# Designing a minibinder against mitochondrial ATP synthase subunit delta

The target is mitochondrial ATP synthase subunit delta from Saccharomycetales.

Target sequence: MFRQSLRSIARTRTGTIGVRTYAEAVNPDVLKVSLVAPHQAIFTNKEVSQVNLPASSGEMGVLANHVPTVEELAPGVVEVIESSGTASKYFVSGGFASILPGSKLSISTVEAHPLDAFSSENIKSLLAEAQKNASSADETVAAEAAIEIEVLEALQAAVH

Starting binder: SRIEELLRRMAGFDFDEEEAKKIFEEAEEYAERNGMSPEEKEKLLIGLMAILKVIYQMRKERAQ

Predicted structure:
């Protein structure tokens, strides 16, 4: 029953019995997610069923055995779905997701916050202020406001 | 510094200045480690400020 210590009987060459394989207990049928900010690991190789990412190319779902790739993240929601059906939702302002061989997903972001950290009322207030500032004759103020609007609109959509 | 300017822009929010400063400092380090351009770094910092304003405003309301 525990034949996974040597994965292929057809590949067993003589003389390798004492060779330690690294204890990379890679099961490619199980997706493992790491979600890391600079000062904390929110998830480290957590076994999950699916992760939904706000990729710049569009919303994408990651399951076990996804082809390796790197995706840039837009402001939006990272949703982590466990086998129990429990979903955890985190808002990120951006970052990168690396889909690695062996059904590993590494998400690097500067900040990730649970969605319940946000209030729809407060988002509306700050979005209205940013929209006013986007009309400023000061080009720096207007450019910064456009950045704030992009993030706040994504956050507003996520909280609704 | 740029971080001090961002903190001043947040002065209308009842916020934890040491927490916010640390978060902005770590975001600058993140931008440097990932080789982000000055424009990408600025977008990161401004977007982060927008998120923090929402969080701190909500914390203020919960404290009342």
């Amino acid at each position: 029953m525990f034949r996974q210590s040597l994965r292929s009987i057809a590949r067993t060459r003589t003389g390798t019995i004492g060779v330690r394989t690294y204890a990379e207990a890679v099961n490619p049928d199980v997706l493992k997610v790491s979600l890391v900010a600079p000062h904390q690991a929110i998830f480290t190789n957590k076994e999950v069923s699916q992760v939904n990412l706000p990729a710049s190319s569009g919303e994408m779902g990651v399951l076990a055995n996804h082809v390796p790739t790197v995706e840039e993240l837009a402001p939006g929601v990272v949703e982590v779905i466990e086998s129990s059906g429990t979903a955890s939702k985190y808002f990120v302002s951006g970052g990168f997701a690396s889909i690695l061989p062996g059904s590993k997903l590494s998400i690097s972001t500067v900040e990730a916050h649970p969605l319940d950290a946000f209030s729809s009322e407060n988002i509306k207030s700050l979005l209205a202020e940013a929209q006013k500032n986007a009309s400023s004759a000061d080009e720096t103020v207007a450019a910064e406001a456009a950045i704030e609007i992009e993030v706040l609109e994504a956050l507003q959509a996520a909280v609704h | 510094s740029r971080i001090e300017e961002l903190l001043r822009r947040m002065a209308g929010f009842d916020f934890d200045e040491e927490e916010a400063k640390k978060i902005f400092e770590e975001a600058e380090e993140y931008a440097e480690r990932n080789g982000m351009s000055p424009e990408e770094k600025e977008k990161l910092l401004i977007g982060l400020m927008a998120i923090l304003k929402v969080i701190y405003q909500m914390r203020k309301e919960r404290a009342q």

All structures and binding effects here are computed predictions that only experiments could confirm.

## Trial 1: Arg2Gly, Glu26Gln, Tyr30Phe, Arg33Met

Q: What happens with Arg2Gly in the binder's first helix and Glu26Gln, Tyr30Phe and Arg33Met in its second?

A: Predicted affinity is about the same, so the starting design stays. The binder loses a salt bridge to target Glu144 and hydrogen bonds to target His39 and Ser108. However, Phe30 keeps the ring against target Ser108, Thr109 and Val110 and also reaches Gly95 and Phe96, which may offset those losses.

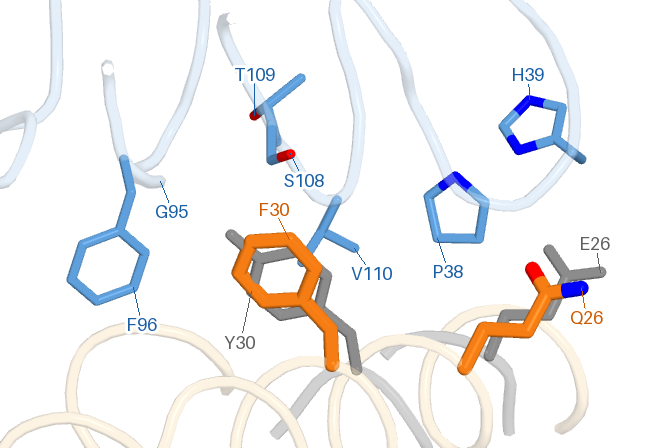
Tyr30Phe and Glu26Gln near target Pro38, His39, Phe96 and Ser108, with old side chains gray, new ones orange and target residues blue. Each close-up shows one of several predicted models, with close polar atoms joined by dashes; the text follows the consensus of the predictions, so the two can differ.

## Trial 2: Leu44Arg, Val54Tyr

Q: How do Leu44Arg and Val54Tyr, both in helix 3, fare?

A: This variant is predicted to bind more weakly. Binder position 44 trades nonpolar contact with target Val110 for a salt bridge to Glu72. The new tyrosine reaches target Asn122 and Ile123 but loses valine's contact with Leu155. Either loss of hydrophobic packing could be responsible.

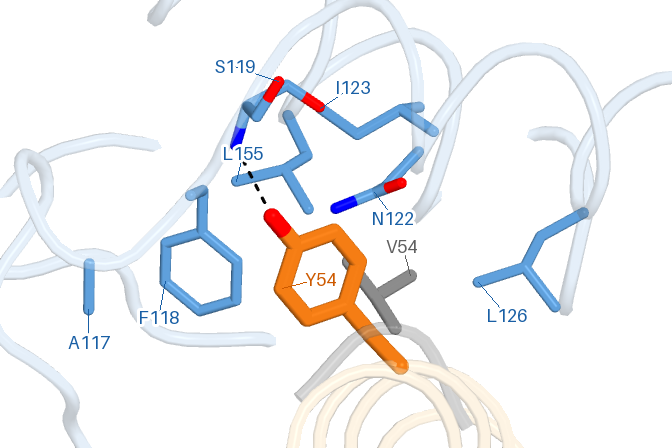
Val54Tyr among target Phe118, Asn122, Ile123, Leu126 and Leu155.

## Trial 3: Ile23Lys, Val54Trp

Q: What about Ile23Lys in helix 2 with Val54Trp in helix 3?

A: Predicted affinity is lower. The lysine pairs with target Glu111, while the tryptophan keeps valine's partners, target Phe118, Leu126 and Leu155, and adds others. Elsewhere, binder Glu26 loses its hydrogen bond to target His39, and binder Lys53 leaves target Leu126. The bulky ring may disturb the surrounding fit.

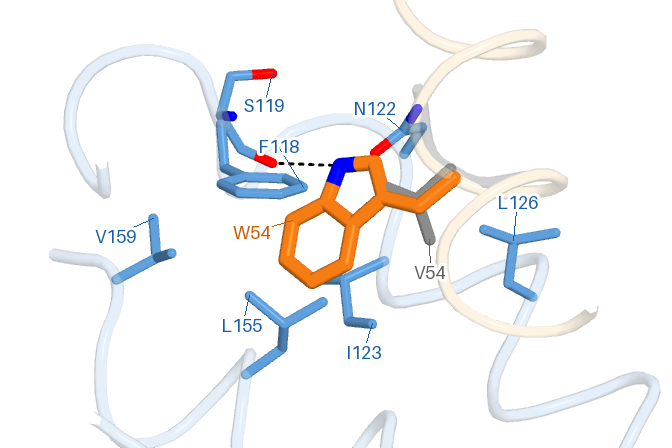
Val54Trp beside target Phe118, Ser119, Leu126 and Leu155.

## Trial 4: Arg2Asn, Ile23His, Lys43Met, Val54Phe

Q: What comes of changing all three helices with Arg2Asn, Ile23His, Lys43Met and Val54Phe?

A: The result is a far poorer predicted binder. It cannot be placed reliably on the target, so there are no new contacts to explain the drop. The replaced arginine and lysine had formed salt bridges with target Glu144 and Glu150.

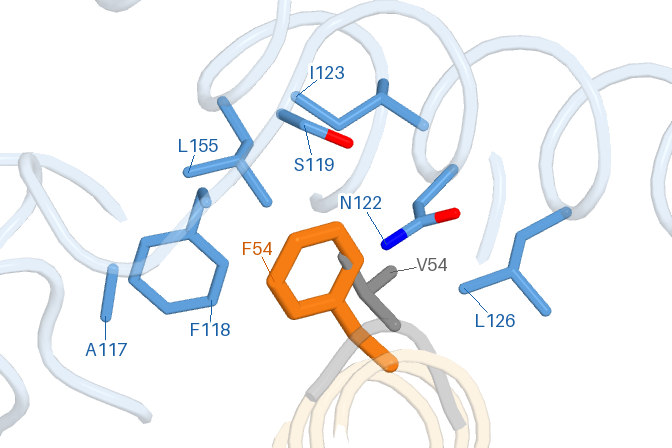
Val54Phe with target Phe118, Leu126 and Leu155.

## Trial 5: Glu26Ala, Tyr30His, Leu44Phe, Glu61Arg

Q: How does the binder respond to Glu26Ala and Tyr30His in helix 2, plus Leu44Phe and Glu61Arg in helix 3?

A: The set is predicted to be damaging. Helix 2 loses its hydrogen bonds to target His39 and Ser108, along with packing against Thr109. In helix 3, the phenylalanine adds contact with target Gly94 and the arginine hydrogen-bonds to target Asn122, apparently too little to compensate.

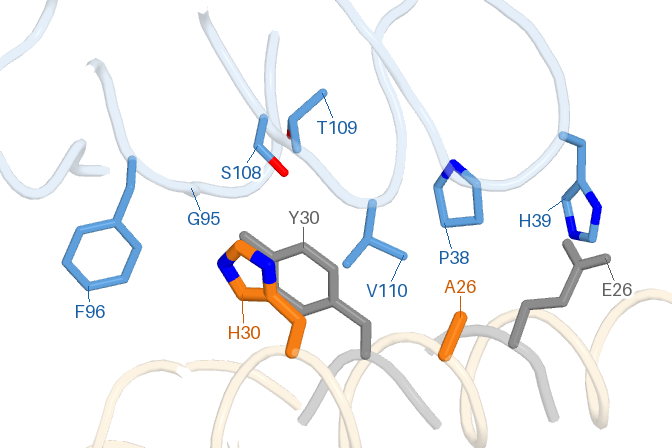
Tyr30His and Glu26Ala near target Pro38, His39, Gly95 and Val110.

## Trial 6: Ile46Lys

Q: What does Ile46Lys, in helix 3, do alone?

A: Predicted affinity is much lower. Like isoleucine, lysine lies against target Glu144 and Ile147. It also forms a salt bridge with Glu144, while binder Arg2 loses its own. The site probably needs a branched hydrophobic side chain, and partly burying a charge may cost more than the new pairing returns.

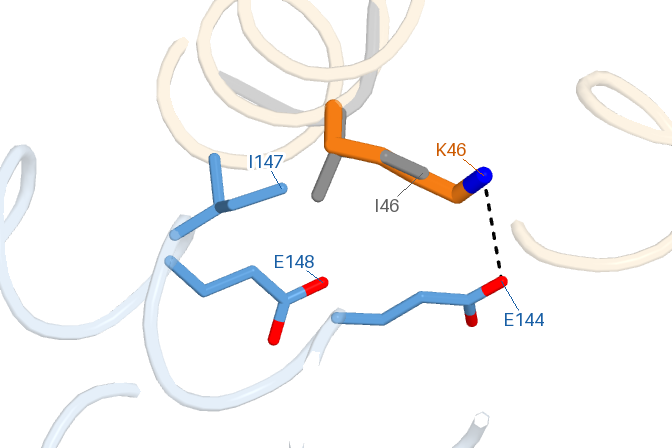
Ile46Lys against target Glu144, Ile147 and Glu148.

## Trial 7: Tyr30Ser, Val54Thr

Q: What if Tyr30Ser and Val54Thr put small polar side chains in helices 2 and 3?

A: The design is predicted to bind far more weakly. Serine only grazes target Ser108, leaving the strand that tyrosine covered. Threonine, though shaped like valine, keeps target Leu126 but loses Phe118 and Leu155. Thinner packing at both sites likely explains the drop.

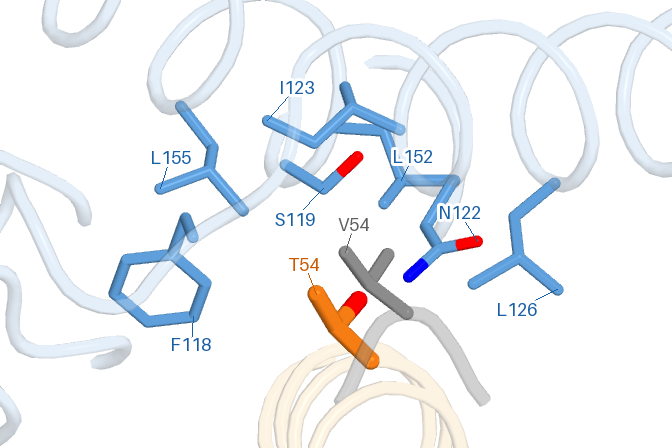
Val54Thr near target Phe118, Leu126 and Leu155.

## Trial 8: Glu5Arg, Arg9Lys, Tyr30Phe, Lys53Arg

Q: How do Glu5Arg and Arg9Lys in helix 1 combine with Tyr30Phe and Lys53Arg?

A: They are predicted to be tolerated, with no clear gain, and are not kept. Binder Arg5 and Lys9 both pair with target Glu144, displacing binder Arg2. The new lysine also reaches target Glu148, as binder position 53 switches from that partner to Glu129. These salt bridges look interchangeable, and phenylalanine again preserves the ring's packing.

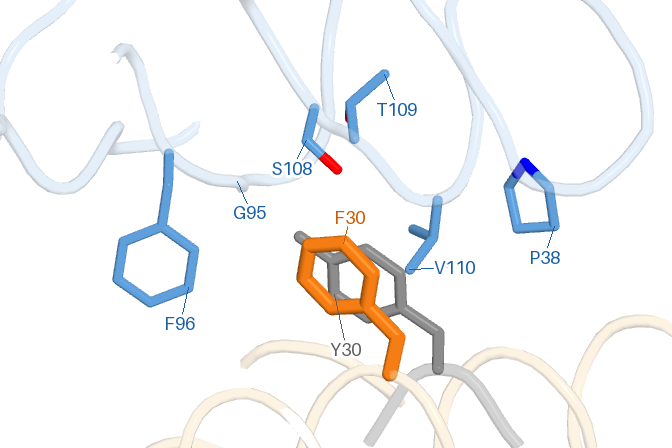
Tyr30Phe against target Gly95, Phe96, Ser108, Thr109 and Val110.

## Trial 9: Tyr30Thr, Ile55Tyr

Q: What follows when Tyr30Thr removes a ring from helix 2 and Ile55Tyr adds one to helix 3?

A: This is a poorer predicted binder. Threonine makes no lasting contact with the target, and the new tyrosine keeps target His113 but loses Phe118. Both changes could contribute.

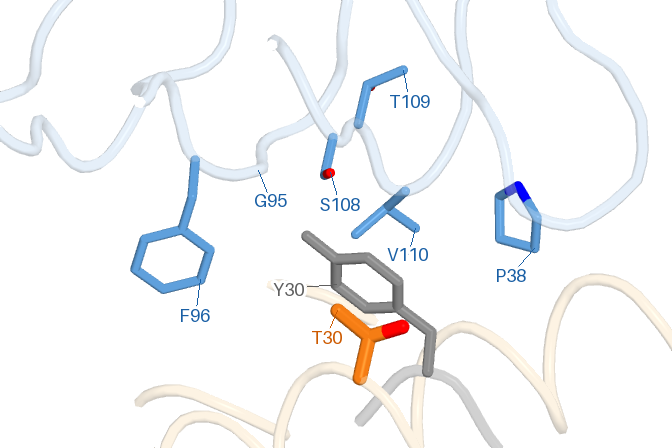
Tyr30Thr with target Ser108, Thr109 and Val110.

## Trial 10: Tyr30Gln

Q: What is the effect of Tyr30Gln by itself?

A: Predicted affinity is lower, and the starting sequence remains the best design so far. Glutamine only brushes target Ser108, Thr109 and Val110, and binder Glu26 loses its hydrogen bond to target His39. A flexible amide seems unable to replace a broad, flat ring on this strand.

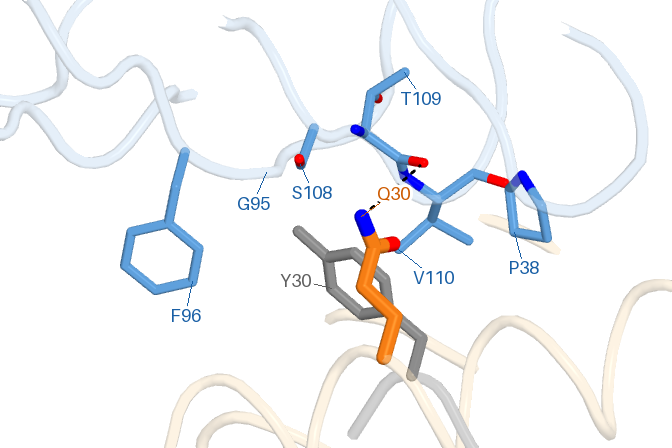
Tyr30Gln beside target Ser108, Thr109 and Val110.

## Trial 11: Gly47Arg, Met58Asn

Q: How do Gly47Arg and Met58Asn in helix 3 fare?

A: The variant is predicted to bind more tightly and becomes the best design so far. Where glycine hardly reached the target, arginine lies along target Pro75, Ser93 and Val151, hydrogen-bonds to the Ser93 backbone and forms a salt bridge with Glu150. Asparagine exchanges much of methionine's packing for a hydrogen bond to the backbone of target Ala117. Filling the space beside glycine is a plausible source of the gain, and arginine also favors helices, but neither mutation is tested alone.

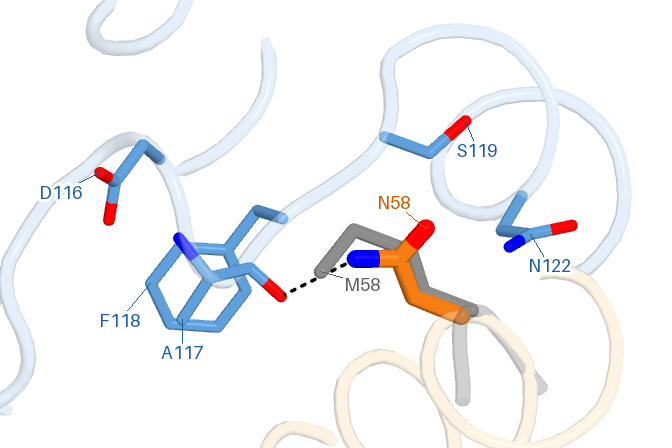
Met58Asn near target Asp116, Ala117, Phe118 and Ser119.

## Trial 12: Ile51Thr

Q: With Arg47 and Asn58 in the binder, what does Ile51Thr do in the middle of helix 3?

A: It is predicted to be advantageous and is carried forward. Isoleucine touched target Phe91, Ser93, Glu111, Phe118 and Val151, whereas threonine keeps just the aromatic partners. Binder Ala50 now reaches target Val151. A smaller, more polar residue may suit this partly polar site and let the helix settle.

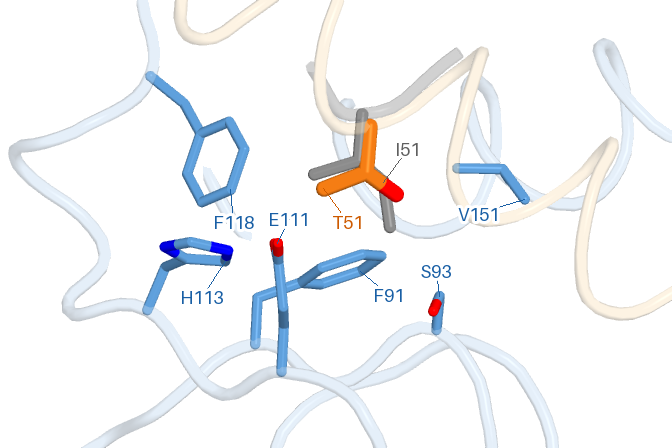
Ile51Thr among target Phe91, Ser93, Glu111, Phe118 and Val151.

## Trial 13: Tyr30His, Arg62Lys

Q: What happens when Tyr30His is paired with Arg62Lys, near the binder's C-terminus?

A: Predicted affinity is lower than for the best design so far. Lysine preserves arginine's hydrogen bond to the backbone of target Asp116. Histidine still touches target Phe96 and Val110 but loses Ser108 and Thr109, making the smaller, more polar ring the likelier cause.

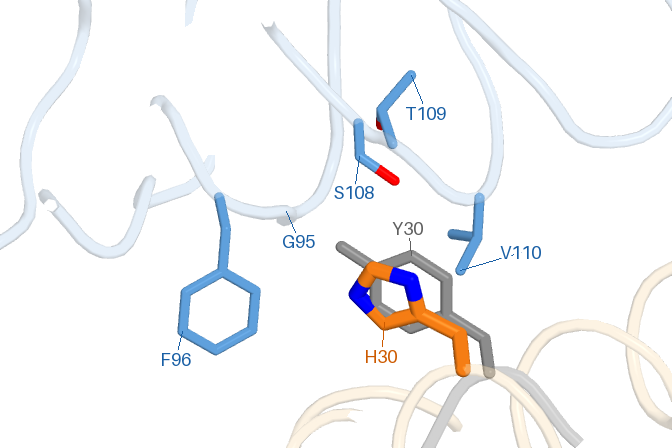
Tyr30His near target Phe96, Ser108, Thr109 and Val110.

## Trial 14: Lys22Arg, Ile46His

Q: What about Lys22Arg in helix 2 and Ile46His in helix 3?

A: The pair is predicted to be damaging. Arginine rests against target His39, as lysine did. Histidine stays on target Glu144 and Ile147 and adds a hydrogen bond to Glu144. These contacts do not explain the loss, though it fits a preference for a nonpolar residue at binder position 46.

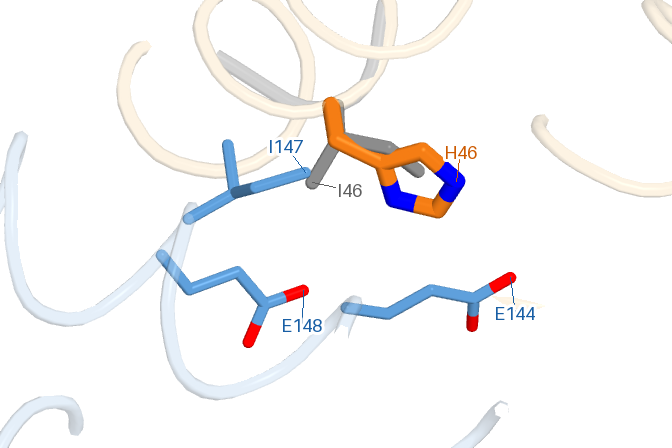
Ile46His beside target Glu144, Ile147 and Glu148.

## Trial 15: Glu26Tyr, Ile46Asn

Q: How does the design respond to Glu26Tyr with Ile46Asn?

A: It is predicted to bind much more weakly. Tyrosine keeps target Pro38 and reaches Val110 but gives up the hydrogen bond to His39. Asparagine no longer touches target Glu144, which also loses its salt bridge with binder Arg2, and binder Lys43 leaves target Ile147. The interface appears to loosen at both sites.

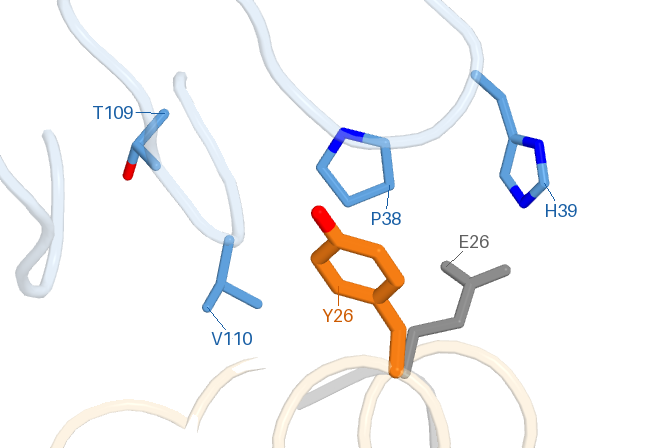
Glu26Tyr near target Pro38, His39 and Val110.

## Trial 16: Ala27Arg, Ile46Asn, Ile55Thr, Asn58Arg

Q: What results from Ala27Arg in helix 2 alongside Ile46Asn, Ile55Thr and Asn58Arg in helix 3?

A: Predicted affinity is far lower. Binder Arg27 gains contacts with target Pro38 and Val110, but each helix 3 mutation gives something up. Asparagine loses target Glu144, threonine loses target His113, and binder Arg58 finds no steady partner to replace the backbone of target Ala117. The cost may be shared among them.

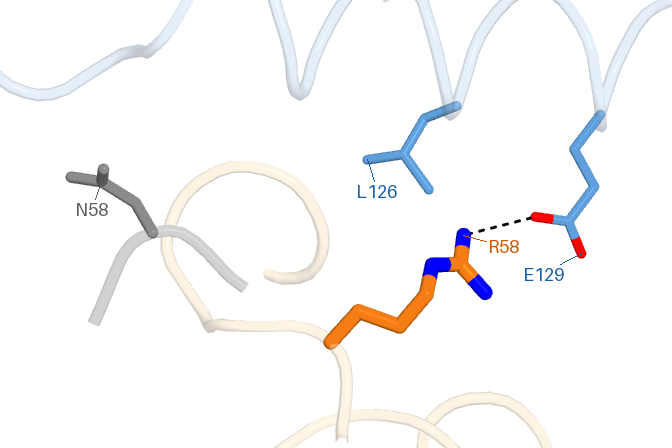
Asn58Arg with target Leu126 and Glu129, the old binder overlaid on the new pose.

## Trial 17: Tyr30Phe, Asn34Tyr, Leu48Ile, Ile55Val

Q: How do Tyr30Phe and Asn34Tyr in helix 2 combine with Leu48Ile and Ile55Val in helix 3?

A: This is a better predicted binder, and all four mutations are kept. Phenylalanine covers target Gly95, Phe96 and Ser108 through Val110. The new tyrosine rests on target Phe96 and supplies a hydrogen bond to Ser108, as the old one did. Binder position 48 shifts from target Glu111 to Val110, while the valine retains target His113 and Phe118. Binder Thr51 and Asn58 also gain hydrogen bonds to target Ser93 and the Asp116 backbone, respectively. Tyr30Phe appeared earlier in neutral sets, so the gain probably involves its companions.

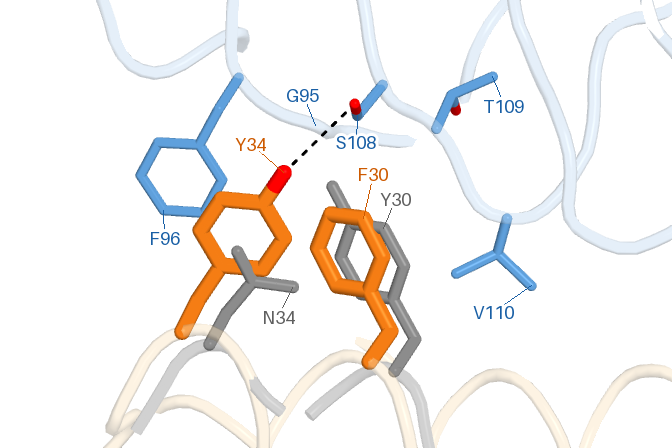
Tyr30Phe and Asn34Tyr against target Gly95, Phe96, Ser108 and Val110.

## Trial 18: Lys43Trp, Arg47Tyr, Leu52Gly, Gln57Leu

Q: What if helix 3 now takes Lys43Trp, Arg47Tyr, Leu52Gly and Gln57Leu?

A: The combination is predicted to be highly damaging. Tryptophan keeps contact with target Ile147, and the new leucine adds target Leu126. Tyrosine packs broadly but replaces the salt bridge to target Glu150 with a hydrogen bond. Losing that charge pair may matter, and glycine may destabilize the helix.

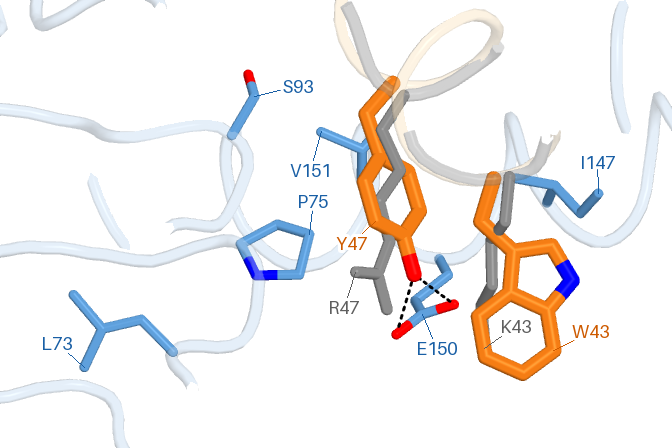
Arg47Tyr and Lys43Trp near target Pro75, Ile147, Glu150 and Val151.

## Trial 19: Arg47Leu, Leu52Gln

Q: What do Arg47Leu and Leu52Gln do in the same helix?

A: Predicted affinity is much lower, and neither is kept. Leucine touches target Pro75, Ser93, Ile147 and Val151 but cannot pair with Glu150, which binder Lys43 takes over. Glutamine gains a hydrogen bond to target Glu111, while those to target Ser93 and Asp116 disappear. Packing alone seems not to replace binder Arg47, although both of its replacements come with a change at Leu52.

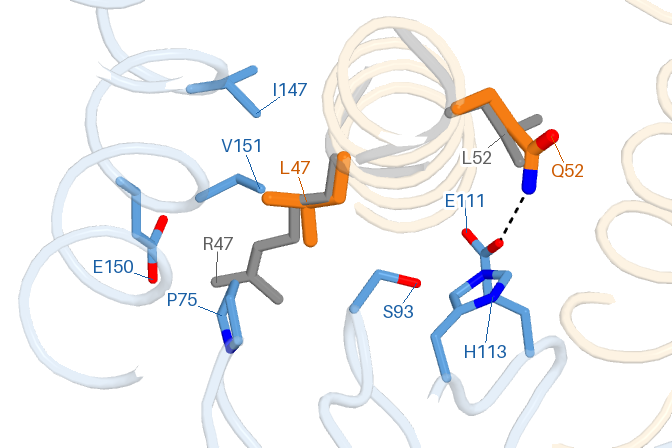
Arg47Leu and Leu52Gln with target Pro75, Ser93, Glu111 and Glu150.

## What this target wants from a binder

The best design overall comes from trial 17 and is predicted to bind far more tightly than the start. It carries Tyr30Phe, Asn34Tyr, Gly47Arg, Leu48Ile, Ile51Thr, Ile55Val and Met58Asn.

Final binder: SRIEELLRRMAGFDFDEEEAKKIFEEAEEFAERYGMSPEEKEKLLIRIMATLKVVYQNRKERAQ

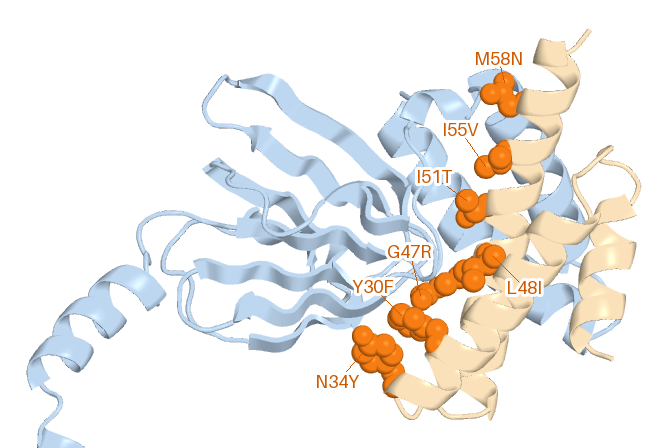
The final complex, with the target pale blue, the binder pale orange and side chains that differ from the start as orange spheres.

Helix 3 carries most of the interface. Here the predictions favor isoleucine at binder position 46, against target Ile147, and arginine at 47, lying across target Pro75 and Val151 to pair with Glu150. Threonine at 51, beside target Phe91 and Ser93, is the only gain traced to a single mutation. Compact valines at 54 and 55 suit the patch around target Phe118, and asparagine at 58 offers hydrogen bonds to the neighboring loop's backbone.

On helix 2, the predictions favor phenylalanine or tyrosine at 30, covering target Ser108 through Val110. The best arrangement pairs binder Phe30 with Tyr34 and keeps Glu26 for its hydrogen bond to target His39. The salt bridges from helix 1 to target Glu144 appear more adaptable.

The predictions argue against polar or charged residues at binder position 46, and against small or more polar replacements for the ring at 30. They also disfavor aromatics or threonine at 54 and replacing Arg47 and Leu52, though that evidence comes only from combined mutations. Across this surface, a side chain's size and polarity seem to matter more for predicted affinity than an extra salt bridge or hydrogen bond.